Point mutations in a minibinder against a DUF6869 domain-containing protein

The target is a DUF6869 domain-containing protein from Rhodanobacteraceae, or possibly one domain of it: MNAASDIDIAKAWVVVHKAEMDSEVRDANFWAYMSLDELRESNLERYWKVINEIWRLDDSDLILSNLAAGPIEDLLVSAGNIFIERIEVNTKVDERFRVMLGMVWKDDMPDDIWERVERAS

The starting design is a 76-residue minibinder: MGKINSDGFSSRVFKWAKKNNVDPEDILYYDAKGWEIFQELKAEYEAEGLDDEDSLKEFYKEFLELLDELLEEENA

Here is the predicted structure of the unmutated complex.
Amino acid sequence: MNAASDIDIAKAWVVVHKAEMDSEVRDANFWAYMSLDELRESNLERYWKVINEIWRLDDSDLILSNLAAGPIEDLLVSAGNIFIERIEVNTKVDERFRVMLGMVWKDDMPDDIWERVERAS
Amino acid sequence: MGKINSDGFSSRVFKWAKKNNVDPEDILYYDAKGWEIFQELKAEYEAEGLDDEDSLKEFYKEFLELLDELLEEENA
């Protein structure tokens, strides 16, 4: 797969989650999971940008819950110290992002990051 | 949210697959099979009235254990 743009990844990520299980559309867009996960390891700023493009494209409960359970939790676990302030800002300016943050589990998150997540949500 | 629902399902399967080094070509298989397992387990929990927050955490723990078992069976 050739490198995709941030907006292409975000669109496909939305489409794959809204597609019916075991469907051609789901198969065709599954690459978006792999691409976003690759960014988490290679380019955290693009990862963050794509996350923000996703919820701005679609803020349904389905999309927000998958952002919370996947990319947002992973970001907070591995790089919360870098991104926690940005997350706090988003929760103050957007209620849907705040709702999404409330769906996040502590998992392996450092205690100090988790306390800020609890306070912000 | 105290009810068991499919919120976050796909993200949790993908995260599980990455942690277990599932080959990328096989992840869609586990996505589809995981959905079947999820629906069956959800029906069991709902039949017993298990829908509070603690039950939701236990549900996902058990779900991931069932995926572990499926992976072991497929690699046997």

The site is mostly helical. Binder helix 1 and the loop before it run along target Ser65, Asn66 and Ala69, and the helix offers basic side chains to target Asp37, Glu73 and Asp74. Helices 1 and 2 together cover target Met21, Arg26 and a hydrophobic patch of Phe30, Tyr33 and Met34, while helix 3 reaches target Trp105 in a loop.

All structures and binding effects here come from a model's predictions, and none is an experimental result. Each mutant is built on, and compared with, the best design so far, called the reference.

1. D31E lengthens an acidic side chain in binder helix 2, where Asp31 touches target Met21 and forms a salt bridge with Arg26. Predicted binding is greatly improved, and this mutant becomes the reference. Glu31 keeps both interactions and adds a hydrogen bond to target Tyr33. Elsewhere, the backbone of binder Ser10 bonds to target Asn66, and binder Leu28 meets target Arg26. The extra methylene probably lets the carboxylate reach its partners while the neighboring residues settle in more closely.

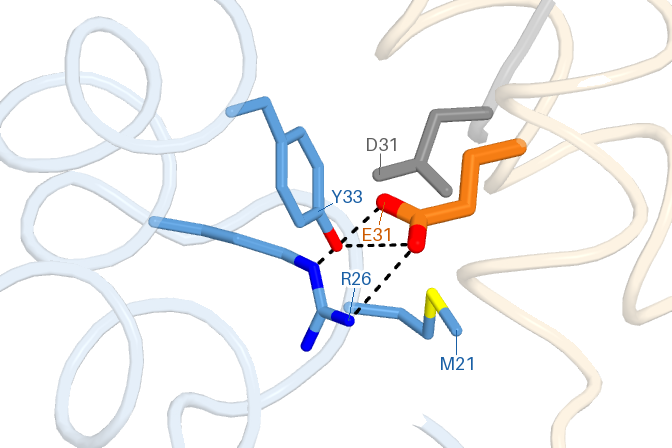
D31E with target Met21, Arg26 and Tyr33, showing the old side chain in gray, the new one in orange and target residues in blue. Dashes in these pictures mark polar contacts in a single prediction; the description keeps to bonds found in a majority of the models.

2. R12Q removes a positive charge from binder helix 1, where Arg12 lies against target Ala69 and Trp105. By the model, the mutant is about as likely to bind, so the reference stays. Gln12 only grazes those residues, and binder Phe14 picks up target His17. A neutral polar side chain seems adequate here, even with a looser fit.

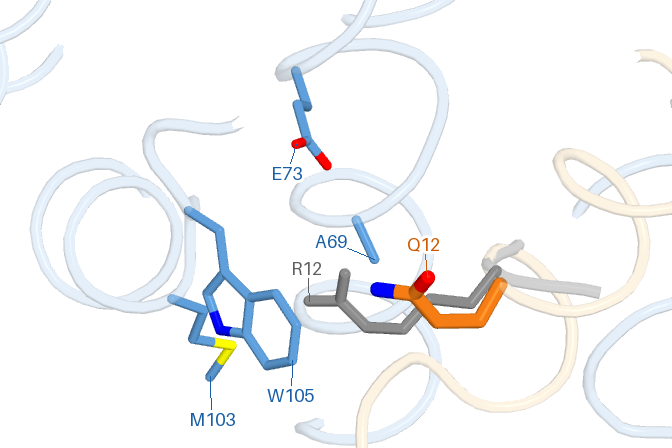
R12Q beside target Ala69, Glu73, Met103 and Trp105.

3. K15R exchanges one base for another in helix 1. Binder Lys15 forms salt bridges with target Glu73 and Asp74 and a hydrogen bond to the backbone of Ala69. Predicted binding is essentially unchanged, and lysine is retained. Arg15 preserves these interactions and also bonds to the backbone of target Gly70. The positive charge, which either residue supplies, may be what counts beside this acidic pair.

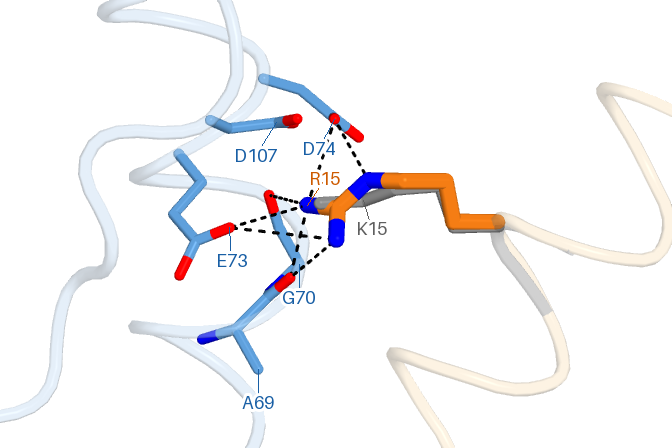
K15R with target Ala69, Gly70, Glu73, Asp74 and Asp107.

4. E31G strips away the helix 2 side chain that contacts target Met21, Arg26 and Tyr33. The model makes this mutant less likely to bind, and Glu31 stays. Gly31 has only a faint contact with Met21, and both the salt bridge and the hydrogen bond are gone. Those losses are the likely cause, perhaps compounded by glycine's low helix propensity.

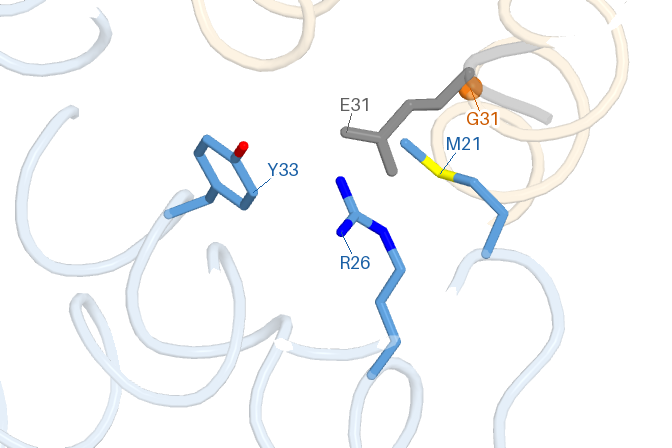
E31G near target Met21, Arg26 and Tyr33.

5. R12D reverses the charge of the helix 1 arginine that rests on target Ala69 and Trp105. Predicted binding is reduced, and the mutation is dropped. Asp12 scarcely reaches Ala69. Binder Gly8 and Ser10 lose their backbone hydrogen bonds to target Ser65 and Asn66, while binder Asp7 leaves Ser65, bonds to Asn66 and comes near the like-charged target Asp61. Since glutamine is tolerated, the trouble plausibly lies in putting a short acid near target Glu73.

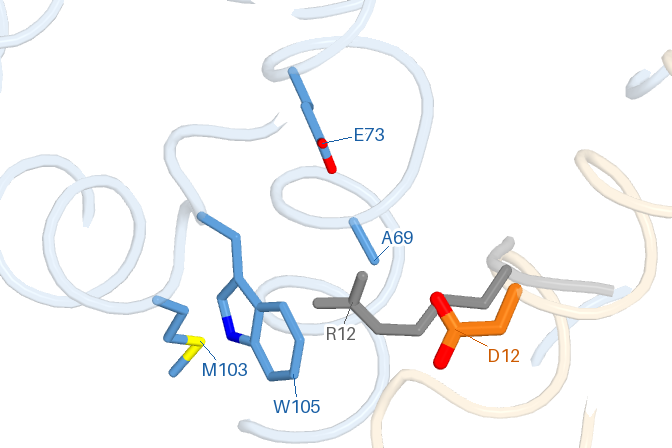
R12D beside target Ala69, Glu73, Met103 and Trp105.

6. K19T alters a helix 1 position at the edge of the interface, where binder Lys19 just brushes target Asp107. This mutant is more likely to bind, by the model, and becomes the reference, carrying D31E and K19T. Thr19 has no consistent contact with the target, but binder Phe14 now touches target His17 and binder Lys18 leans against target Asp37. The effect may be an indirect adjustment of helix 1, as contacts at position 19 do not explain it.

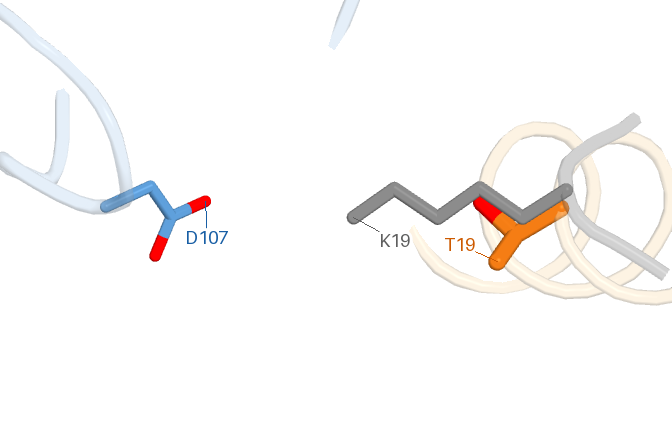
K19T with target Asp107.

7. Y60F takes the hydroxyl off binder Tyr60, which sits in helix 3 against target Trp105. There is no real change in predicted binding, and the reference keeps tyrosine. Phe60 meets Trp105 as well, suggesting that the ring is enough for this contact. Binder Phe14 loses its contact with target His17 at no evident cost.

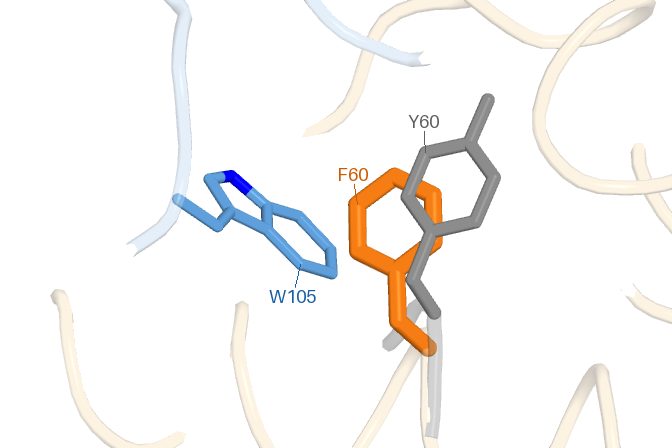
Y60F next to target Trp105.

8. F14A cuts binder Phe14 back to a methyl group. In the reference, its ring projects from helix 1 onto target His17, Phe30 and Tyr33. Predicted binding is reduced, so Phe14 is kept. Ala14 reaches only Tyr33, and binder Lys18 no longer leans on target Asp37. Alanine is presumably too small to cover this aromatic surface.

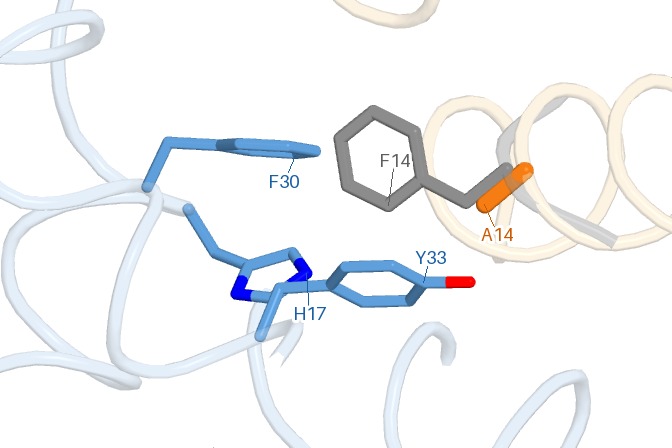
F14A among target His17, Phe30 and Tyr33.

9. S10R puts a long, basic side chain into helix 1, where binder Ser10 hydrogen-bonds to target Arg26 and, through its backbone, to Asn66. By the model, binding is less likely, and the reference stands. Arg10 keeps the Asn66 bond, adds bonds to the backbone of target Val16, His17 and Ala19, and presses against His17 and Arg26. Among other shifts, binder Phe9 loses target Met21 and binder Arg12 loses a salt bridge to target Glu73. Repulsion from Arg26 and the disturbed neighbors probably outweigh the added hydrogen bonds.

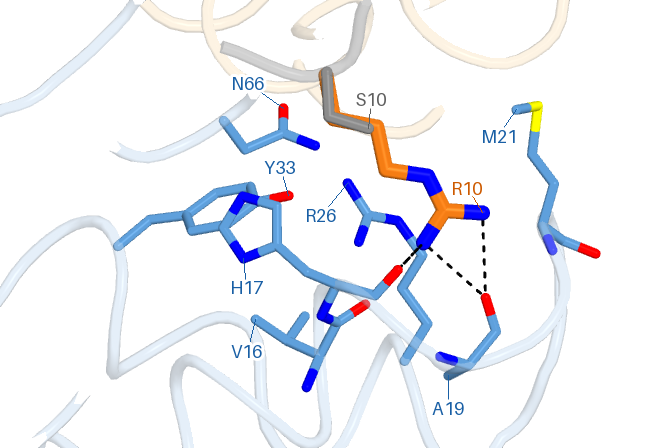
S10R with target Val16, His17, Ala19, Met21, Arg26, Tyr33 and Asn66.

10. D54V replaces an acid with a hydrophobic residue in the binder loop before helix 3, where Asp54 makes no lasting contact with the target. Predicted binding is improved, and D54V joins D31E and K19T in the reference. Val54 does not engage the target either, but nearby binder Leu56 now rests on target Trp105. A change in loop shape or charge might position helix 3 more favorably, though the contacts do not establish this.

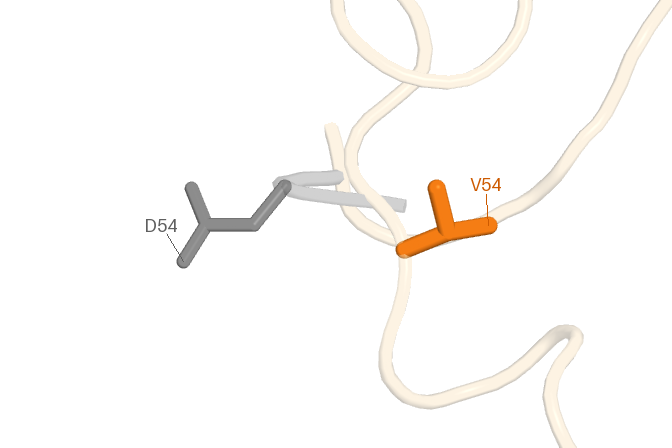
D54V, with the old binder laid onto the new pose and no target residue close enough to draw.

11. I27V shortens the helix 2 side chain that lies against target Phe30. The model finds binding about equally likely, so Ile27 remains. Val27 still touches Phe30, and no other contacts change. Either branched hydrophobic residue appears to be large enough.

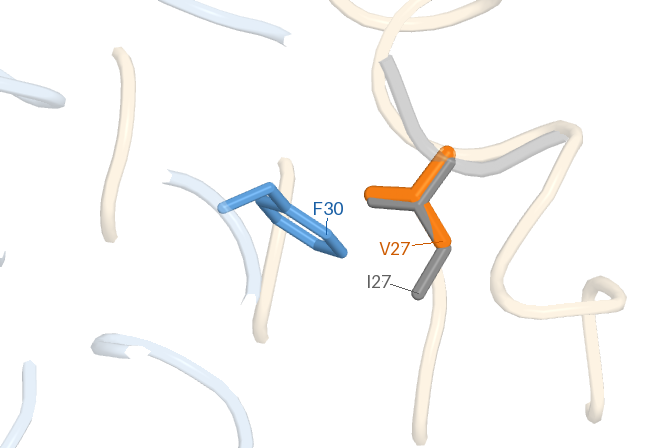
I27V next to target Phe30.

12. P24M swaps binder Pro24, which touches target Met34 from early in helix 2, for a longer, flexible residue. The result is reduced predicted binding, and proline stays. Met24 still meets Met34, while binder Phe14 gives up target His17 and gains Met34 and Asp37. The local contact does not explain the drop, but proline's compact, rigid ring may help set the start of the helix.

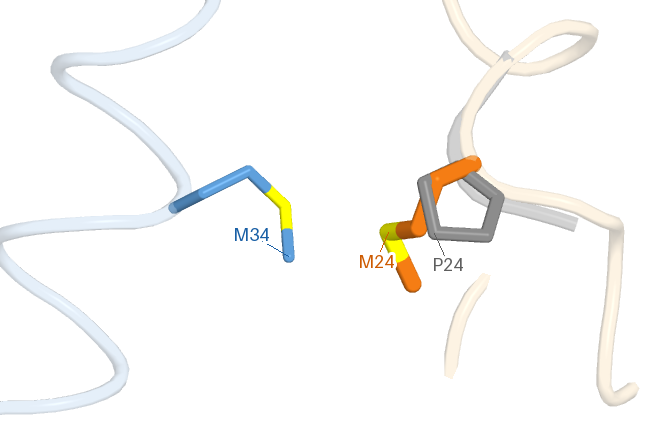
P24M next to target Met34.

13. E31F places an aromatic ring in helix 2. In the current reference, binder Glu31 lies against target Met21 and Arg26 and forms a salt bridge with the latter. This mutant is less likely to bind, by the model, and is set aside. Phe31 contacts target Phe30 and Tyr33 instead, and binder Phe14 again trades target His17 for Met34 and Asp37. Taken with aspartate and glycine, this suggests that the position needs both negative charge and sufficient reach.

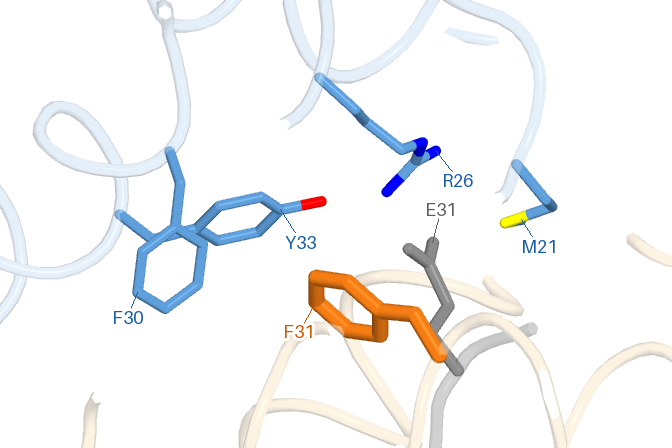
E31F with target Met21, Arg26, Phe30 and Tyr33.

14. F14P introduces proline into helix 1 in place of the ring that contacts target His17, Phe30 and Tyr33. Predicted binding is sharply reduced, and the reference is unaltered. Pro14 touches only Tyr33, and binder Ser10 loses its backbone bond to target Asn66. Proline gives up the same aromatic contacts as alanine and also lacks the amide hydrogen that a helix uses, so it probably distorts helix 1 too.

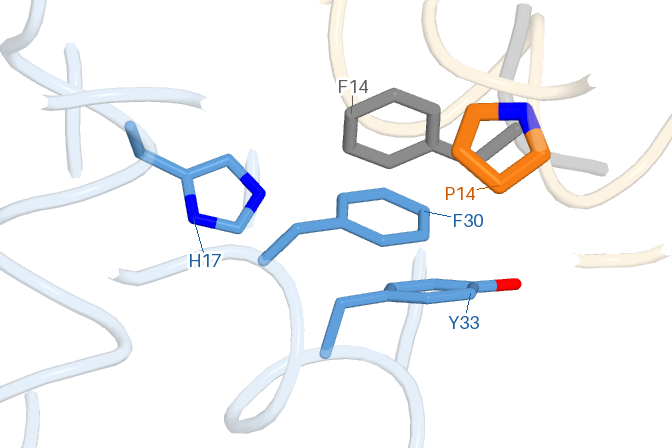
F14P among target His17, Phe30 and Tyr33.

15. G8E adds an acidic side chain to the loop before helix 1, where the backbone of binder Gly8 hydrogen-bonds to target Ser65. Predicted binding stays about level, and glycine is retained. Glu8 rests against Ser65 without that bond. Binder Asp7 shifts from Ser65 toward target Asp61, Leu62 and Asn66, binder Ser10 loses its bond to Asn66, and binder Leu56 leaves target Trp105. The loop seems able to trade one set of contacts for another.

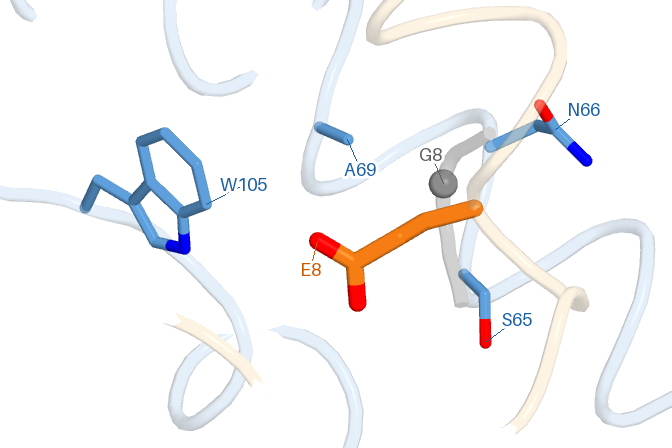
G8E with target Ser65, Asn66, Ala69 and Trp105.

16. F9D substitutes a small acid for binder Phe9, whose ring extends from helix 1 onto target Met21. By the model, the mutant is far less likely to bind, so Phe9 stays. Asp9 loses Met21 and only skims target Asn66, and binder Asp7 comes away from target Ser65. The likely cost is the loss of hydrophobic cover for Met21, perhaps along with the penalty for partly burying a charge.

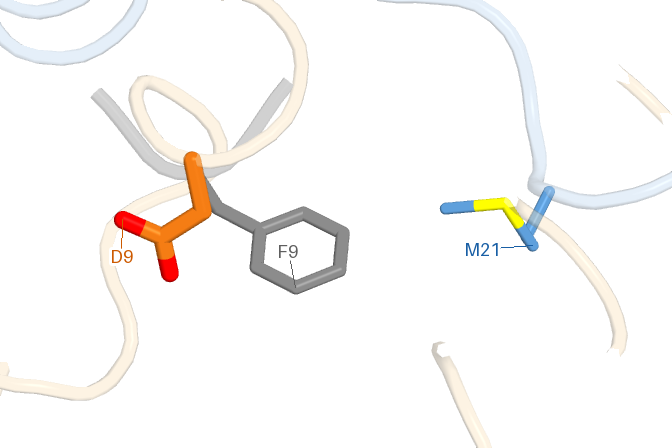
F9D near target Met21.

The best design overall carries D31E, K19T and D54V, and its predicted binding is greatly improved over the start, with a confidently modelled interface.

Its sequence is: MGKINSDGFSSRVFKWAKTNNVDPEDILYYEAKGWEIFQELKAEYEAEGLDDEVSLKEFYKEFLELLDELLEEENA

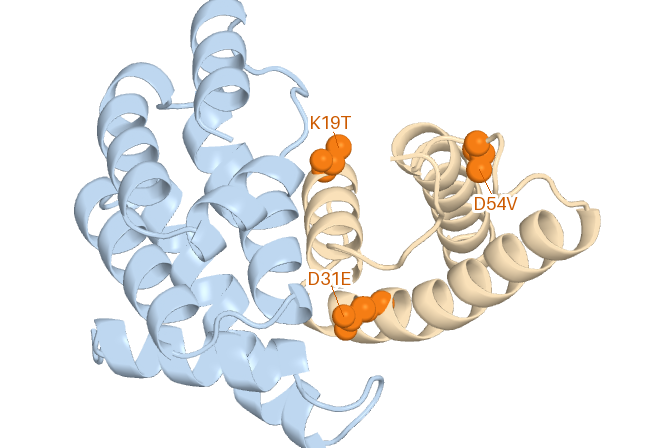
The whole final complex, with the target in pale blue, the binder in pale orange and the side chains that differ from the start as orange spheres.

For this target, the predictions favor aromatic residues on binder helix 1, with Phe9 against target Met21 and Phe14 against target Phe30 and Tyr33. On helix 2 they favor glutamate at position 31, paired with target Arg26, over aspartate, glycine or phenylalanine. They also prefer the small, polar serine to arginine at binder position 10, and proline to methionine at 24. Binder Ser11 hydrogen-bonds to target Asn66 and binder Lys18 pairs with target Asp37, but neither is tested by mutation.

Other binder positions allow some choice: lysine or arginine at 15 facing target Glu73 and Asp74, isoleucine or valine at 27 on target Phe30, tyrosine or phenylalanine at 60 on target Trp105, arginine or glutamine at 12, and glycine or glutamate at 8. Binder Thr19 and Val54 are favored without consistently touching the target, so positions outside the contact surface also deserve attention.

The predictions argue against aspartate at binder position 9 or 12, a bulky positive charge beside target Arg26, losing the acid at binder position 31, and replacing the ring at 14 with alanine or, above all, proline. Extra hydrogen bonds alone do not ensure better predicted binding, and they appear most useful when the surrounding charges and hydrophobic contacts stay well matched.